# Side-chain changes in a minibinder against a Legionella LuxR-like protein

The target is the transcription factor LuxR-like autoinducer-binding domain-containing protein from Legionella.

Target sequence, possibly a single domain: MIHDVPKRIFLPFDEKQELLFNKQLRPLNALGCDYFYYLVSDQTSKSKSYRFCTHEDWMTFYYEEKLIENDPLKRIVEKSNISVLPWNQASFMNKHEKQTMSGRSAFGLYNGVSIVSKFNNKNYIFVLATEHRDHDLARYLLLEKNYELKKLMHGCITSLEGWRA

Starting minibinder: SLEELADKLKDLIKDAVENGFDDKARDDIADTVRQILDASTDEDSLIDARRIIIDLAKKYGTKDEMYLVSEVLFFS

A model of the two together, with the target as the first chain:
Amino acid sequence: MIHDVPKRIFLPFDEKQELLFNKQLRPLNALGCDYFYYLVSDQTSKSKSYRFCTHEDWMTFYYEEKLIENDPLKRIVEKSNISVLPWNQASFMNKHEKQTMSGRSAFGLYNGVSIVSKFNNKNYIFVLATEHRDHDLARYLLLEKNYELKKLMHGCITSLEGWRA
Amino acid sequence: SLEELADKLKDLIKDAVENGFDDKARDDIADTVRQILDASTDEDSLIDARRIIIDLAKKYGTKDEMYLVSEVLFFS
């Protein structure tokens, strides 16, 4: 399906909403994040789900190679009660999930954290990662940048919240 | 005290690893984490409290305890 190639932000958002959302991402560099992925999965209507990703080449590869079918990070945060997943704590079910993580590493996505907020029948999924192989980004964000991270996540949600109204 | 709460958290984590991570163990760990955070009155002490909590879960816990601790730290 030609719709499988990811876009930066899936419509239906207008330019004002996209501008407000992009403003929320300004602190990413100061947070040590080289990668940001945001997925809102609407549990009542798949057509209302949307996503944003800062790494188009990785996302193109990810969908074209169907890595989504074997992604341990997605499985853990979507199909369990885990709300905060440091990537170094992820368990792999099989070699294919290990290969998906190897693919992330090949695109420089070495260390990260996946966070899910669940409310109003939606999963608000945030993925932050670093290209610095030796930086434990999840630990850094949870310890030292907790408030800044929460503020960024809240801003991402609220900047786009009104598209349904 | 913070030292007493940290010792309590350590013991709860070790007990959960040895005897099972059931609903009571989960609730007791989460409550103790929240008490440690609530005892912190400024940003530097809060960062220190989070470090103590994460390091205890890493040293004495399994993935189950680490996931719970990460959740409580982030959403509290």
């Amino acid at each position: 399906m030609i719709h499988d190639v990811p876009k930066r932000i899936f419509l239906p958002f207008d330019e004002k909403q996209e501008l407000l959302f992009n403003k929320q991402l300004r602190p990413l560099n100061a947070l040590g994040c080289d990668y940001f992925y945001y997925l809102v999965s609407d549990q009542t209507s798949k057509s209302k789900s949307y996503r944003f990703c800062t790494h188009e080449d990785w996302m193109t590869f990810y969908y074209e190679e169907k890595l989504i079918e074997n992604d341990p990070l997605k499985r853990i945060v979507e199909k369990s009660n885990i709300s905060v997943l440091p990537w170094n704590q992820a368990s792999f079910m099989n070699k294919h999930e290990k290969q998906t993580m190897s693919g992330r590493s090949a695109f420089g996505l070495y260390n990260g954290v996946s966070i899910v907020s669940k409310f109003n029948n939606k999963n608000y999924i945030f993925v932050l990662a670093t290209e610095h192989r030796d930086h434990d980004l999840a630990r850094y964000l949870l310890l030292e940048k907790n408030y800044e991270l929460k503020k960024l996540m809240h801003g991402c949600i609220t900047s786009l919240e009104g598209w349904r109204a | 005290s913070l030292e007493e709460l940290a010792d309590k958290l350590k013991d709860l984590i070790k007990d959960a690893v040895e005897n099972g991570f059931d609903d009571k163990a989960r609730d007791d760990i989460a409550d103790t984490v929240r008490q440690i955070l609530d005892a912190s009155t400024d940003e530097d002490s809060l960062i220190d409290a989070r470090r103590i909590i994460i390091d205890l879960a890493k040293k004495y816990g399994t993935k189950d305890e680490m996931y719970l601790v990460s959740e409580v730290l982030f959403f509290s």

All structures and outcomes here are computed predictions rather than measurements, and real binding may differ.

## Y67S and S76D

In the starting design, which serves as the first parent sequence, Tyr67 of helix 4 lies against the target's Ile82, Leu85 and Gln89 and hydrogen-bonds to the Gln89 backbone. The binder's terminal Ser76 grazes target Lys150. With serine at 67 and aspartate at 76, predicted affinity falls sharply, and the parent sequence stays.

No reliable bound arrangement emerges. Loss of the aromatic ring from a hydrophobic patch is a plausible cause, but the two changes cannot be separated.

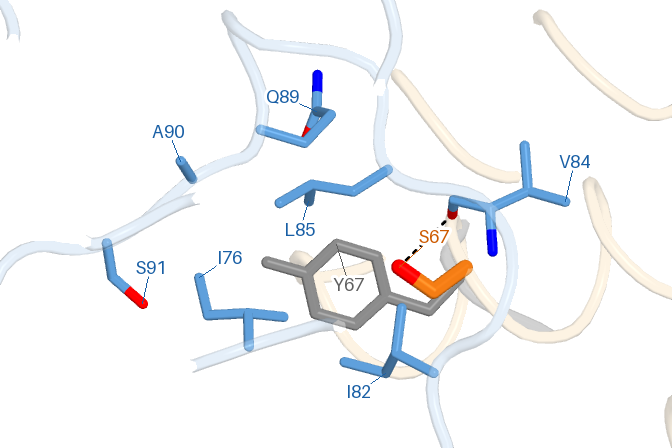
Y67S beside target Ile82, Leu85 and Gln89, with the old side chain in gray, the new one in orange and target residues in blue. Here and below, any dashes link polar atoms that lie close in one sampled model; the text goes by what most predictions agree on, which may be fewer bonds.

## F75T

Threonine replaces Phe75, which rests on target Ser83 from the end of binder helix 4. The predicted effect is negative, and the change is dropped.

The binder cannot be placed with confidence. The small, neutral side chain may give up the ring's packing and offer nothing in return.

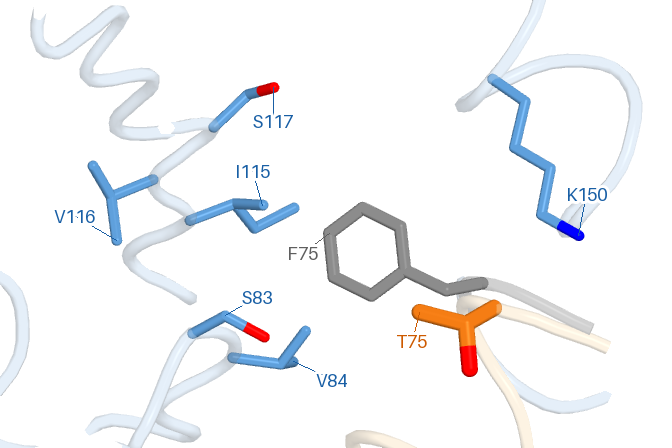
F75T near target Ser83, Val84 and Lys150.

## F75D

The same phenylalanine, next to target Ser83, now becomes aspartate. Predicted affinity rises greatly, and this variant becomes the parent sequence.

The backbone of Asp75 hydrogen-bonds to target Lys150, and binder Phe74 gains a backbone hydrogen bond to target Asn146. Given the threonine result, removing the ring is unlikely to explain the gain. A negative charge probably suits the surroundings of Lys150, although no salt bridge appears.

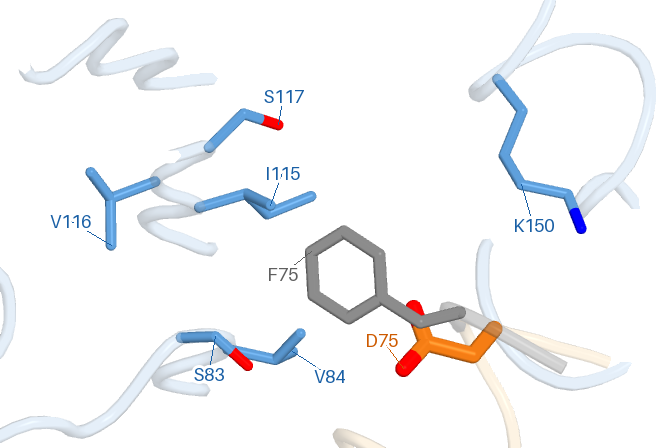
F75D near target Ser83, Ile115 and Lys150.

## R50L and I54G

On binder helix 3, Arg50 and Ile54 both lean on target Leu143, and the arginine also hydrogen-bonds to its backbone. Changing them to leucine and glycine makes the design much less likely to bind, by the model, so neither change is kept.

The resulting complex is too uncertain to interpret. Leucine cannot make a side-chain hydrogen bond, while glycine removes packing surface and tends to loosen helices. Either could be responsible.

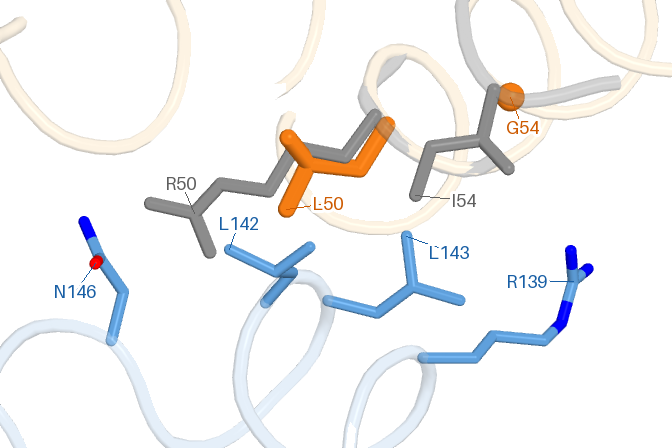
R50L and I54G laid onto the parent's pose, near target Arg139, Leu143 and Asn146.

## I54V

Valine shortens binder Ile54 by one carbon at its contact with target Leu143. Predicted affinity is essentially unchanged, and the parent sequence keeps isoleucine.

Val54 still meets Leu143, which suggests that the missing carbon contributes little.

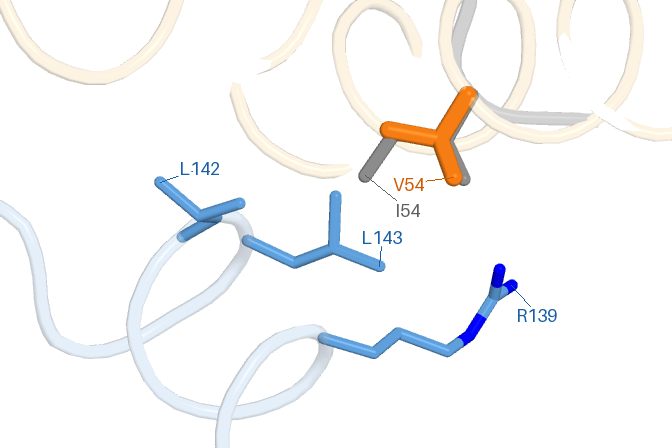
I54V facing target Arg139, Leu142 and Leu143.

## F74E

Glutamate replaces Phe74 of binder helix 4, whose ring sits among the target's Val84, Ile115, Leu149, Lys150 and Met153. The change is computed to be highly unfavorable and is discarded.

The model finds no dependable way to seat this variant. The likely cost is exchanging a ring for a carboxylate in a mostly nonpolar pocket, where the charge would have to shed water.

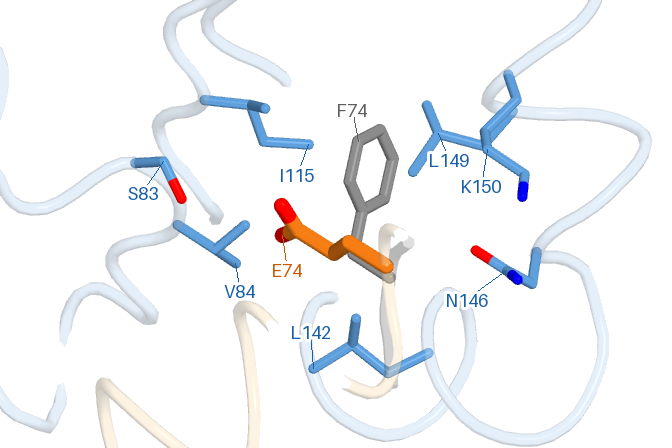
F74E laid onto the parent's pose, among target Val84, Ile115, Leu149 and Lys150.

## E43R and K63P

Glu43 in binder helix 3, which just reaches target Glu144, becomes arginine. Lys63 in helix 4, which lies against target Gln89, becomes proline. Predicted affinity increases substantially, and both changes enter the parent sequence.

The new residues make much the same contacts as the old. Elsewhere, binder Arg51 settles against target Leu143, binder Tyr67 reaches target Ile76, and the hydrogen bond from binder Arg50 moves to the backbone of target Leu142. Arginine may relieve repulsion from Glu144, and proline may steady the start of helix 4, but neither is tested alone.

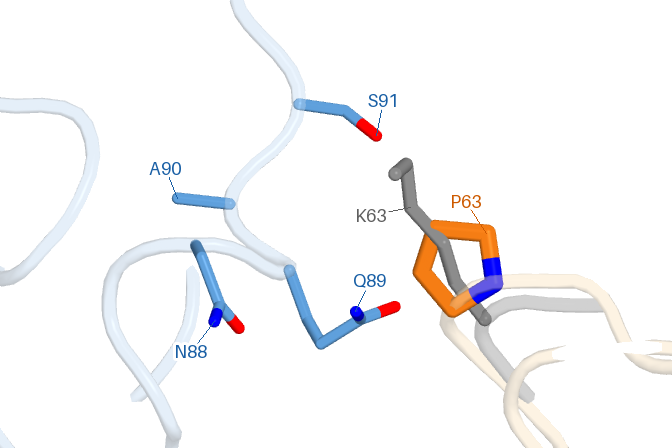
K63P beside target Asn88, Gln89 and Ala90.

## I47V and S70V

Valine replaces both Ile47, which contacts target Glu144 from helix 3, and Ser70, which fits against target Val84 and Pro86 from helix 4. The predicted effect is strongly negative, and the parent sequence stands.

Val47 only brushes the target, while Val70 adds contact with target Leu142. Binder Pro63 and Tyr67 lose touch with target Gln89 and Ile76, respectively. Weaker packing at 47, crowding at 70, or both could explain the loss.

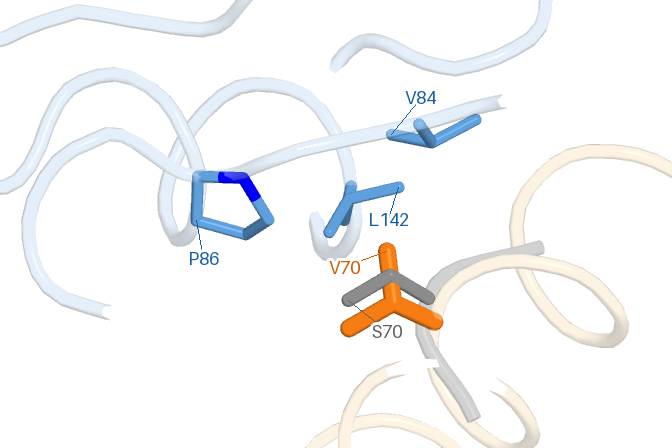
S70V against target Val84, Pro86 and Leu142.

## E71N

Glu71 of binder helix 4, in marginal contact with target Ser83 and Val84, becomes asparagine. Predicted affinity decreases steeply, so glutamate stays.

Asn71 lies against both residues and hydrogen-bonds to their backbones and to the Ser83 side chain. However, binder Arg51, Pro63 and Ser70 lose packing with target Leu143, Gln89 and Val84, respectively. The shorter side chain may make its local bonds at the expense of the wider fit.

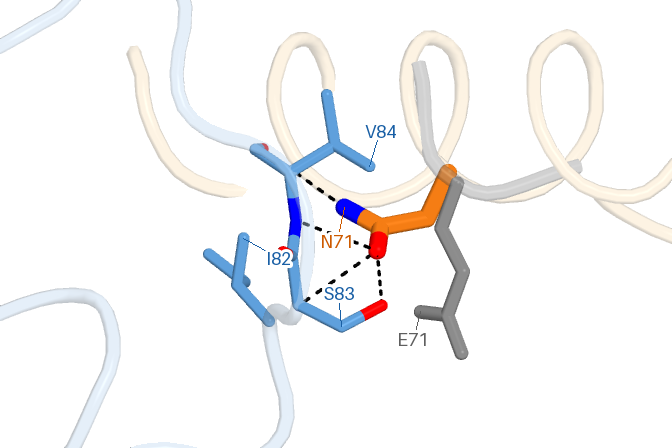
E71N alongside target Ile82, Ser83 and Val84.

## S70N

Binder Ser70, tucked against target Val84 and Pro86, now changes alone to asparagine. By the model, this variant is far less likely to bind, and it is set aside.

Asn70 reaches target Leu142 and hydrogen-bonds to target Gln89. Meanwhile, binder Pro63 leaves Gln89, and helix 3 contacts shift toward target Leu143. Both variants that enlarge position 70 fare poorly despite added local contact, suggesting that space there is tight.

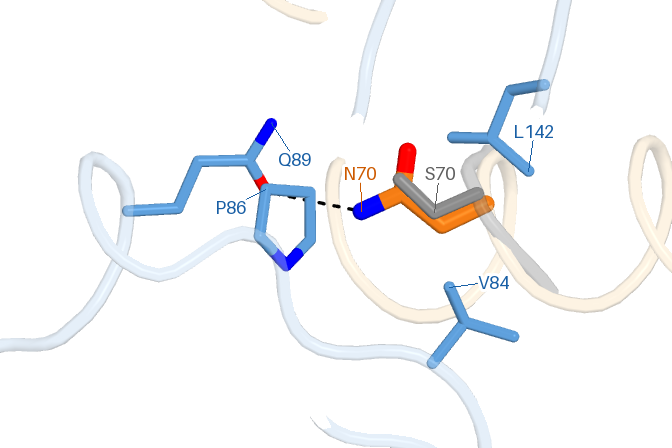
S70N with target Val84, Pro86, Gln89 and Leu142.

## I54W

Tryptophan replaces binder Ile54, whose packing partner is target Leu143. The change is computed to be favorable and joins the parent sequence.

Trp54 spreads across the target's Pro86, Arg139, Leu142 and Leu143. Binder Glu71 gains a hydrogen bond to target Ser83, binder Arg50 bonds to the Leu143 backbone again, and binder Pro63 parts from target Gln89. The broad indole probably covers surface that neither isoleucine nor valine can reach.

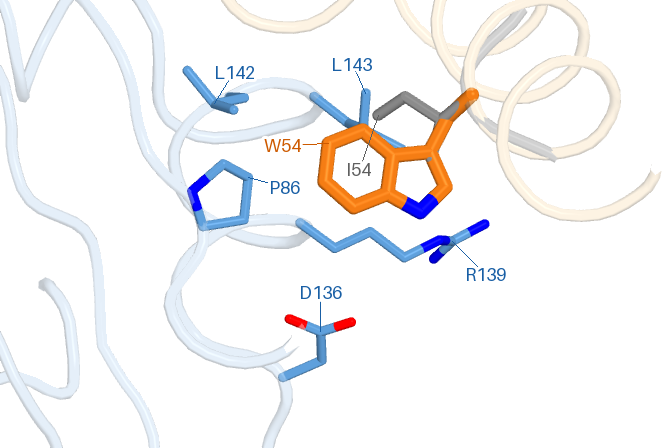
I54W with target Pro86, Arg139, Leu142 and Leu143.

## I47Y and L73S

Binder Ile47, resting on target Glu144, becomes tyrosine. Leu73 of helix 4, whose backbone hydrogen-bonds to target Asn146, becomes serine. Predicted affinity falls a long way, and neither change is carried forward.

No trustworthy placement is available to explain the result. Tyrosine might be too bulky, or serine might weaken the helix next to binder Phe74.

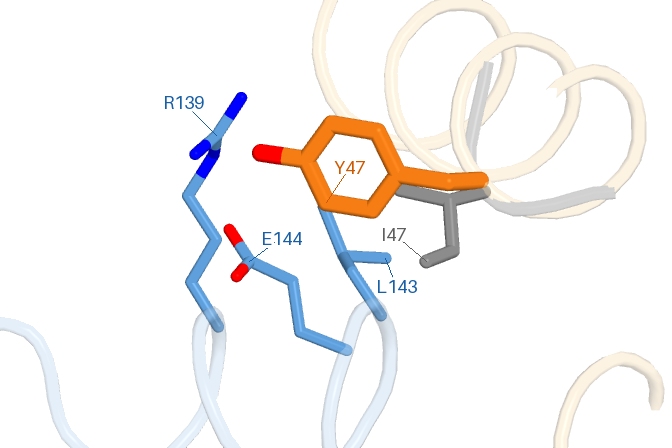
I47Y laid onto the parent's pose, near target Arg139, Leu143 and Glu144.

## F74H

Histidine replaces binder Phe74 in the target pocket formed by Val84, Ile115, Leu142, Leu149, Lys150 and Met153. Predicted affinity decreases, and phenylalanine is retained.

His74 keeps these contacts and adds a side-chain hydrogen bond to target Asn146, while binder Ile47 and Arg50 lose some packing. The penalty is milder than with glutamate, consistent with a pocket that accepts a ring but prefers a nonpolar one.

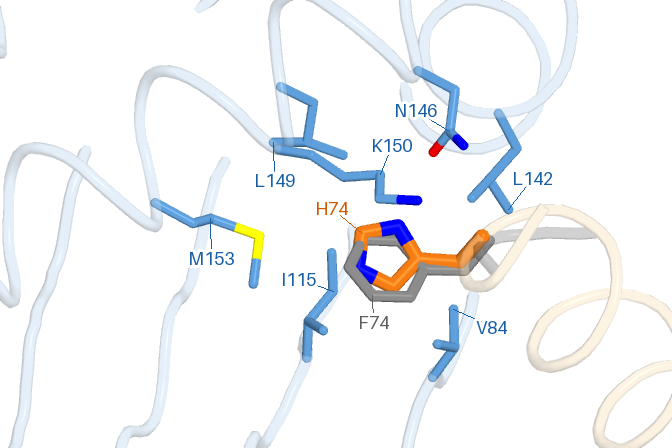
F74H among target Val84, Ile115, Asn146, Leu149 and Met153.

## K58E

Lys58 of binder helix 3, which skims target Gln89 and Asp136, becomes glutamate. The predicted effect is about neutral, and the parent sequence keeps lysine.

Glu58 brings a like charge near Asp136, and binder Trp54 picks up contact with target Ala138. Water may screen the repulsion at this peripheral site.

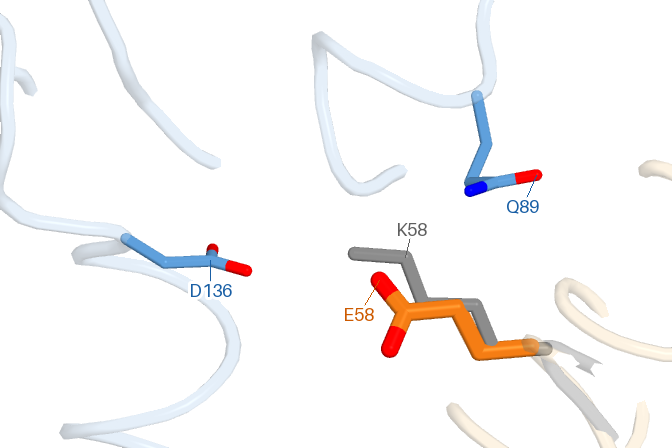
K58E near target Gln89 and Asp136.

## R51G

Glycine removes the side chain of Arg51, which leans on target Leu143 from binder helix 3. Predicted affinity holds roughly steady, and the change is not adopted.

Gly51 makes only glancing contact with target Arg139 and Leu143, and binder Trp54 again reaches target Ala138. The arginine may be dispensable because its neighbors already cover Leu143.

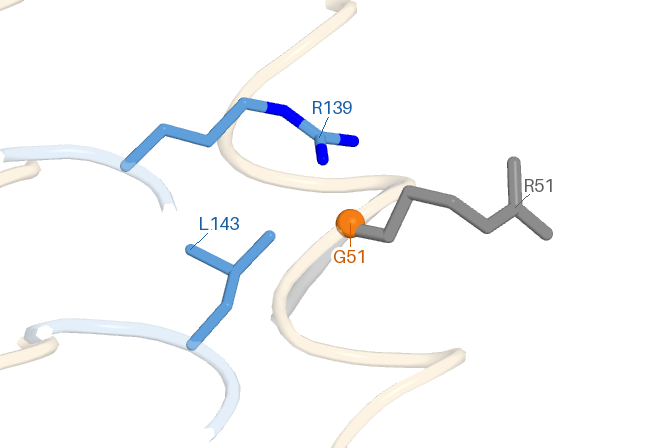
R51G beside target Arg139 and Leu143.

## The design with E43R, I54W, K63P and F75D

The best design overall carries these four changes. Its interface is modelled with confidence, and its predicted affinity is far above that of the starting design. In this complex, binder Arg43 hydrogen-bonds to the backbone of target Glu144, though it also lies near the like charge of target Lys145.

Final sequence: SLEELADKLKDLIKDAVENGFDDKARDDIADTVRQILDASTDRDSLIDARRIIWDLAKKYGTPDEMYLVSEVLFDS

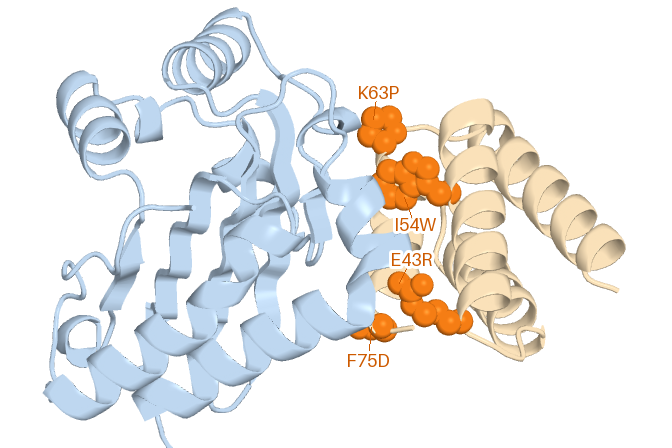
The whole final complex, with the target in pale blue, the binder in pale orange and the side chains that differ from the start as orange spheres.

## What the target wants from a binder

The predictions favor an aromatic anchor on each contacting helix: Phe74 in the target pocket around Val84, Ile115, Leu149 and Met153, and Trp54 across the target's Pro86, Arg139, Leu142 and Leu143. They also favor aspartate at binder position 75, near target Lys150, along with a small serine at 70, glutamate over asparagine at 71, and Arg43 and Pro63 as a pair.

The binder's Ile47, Arg50, Tyr67 and Leu73 appear worth keeping for their packing or hydrogen bonds, although each is changed only alongside another residue. Positions 51 and 58 tolerate the changes tried.

The predictions disfavor polar or charged residues at 74, threonine at 75 and extra bulk at 70. They also caution against judging a change by its new hydrogen bonds: binder Asn70, Asn71 and His74 all add such bonds, yet each costs packing elsewhere and lowers predicted affinity.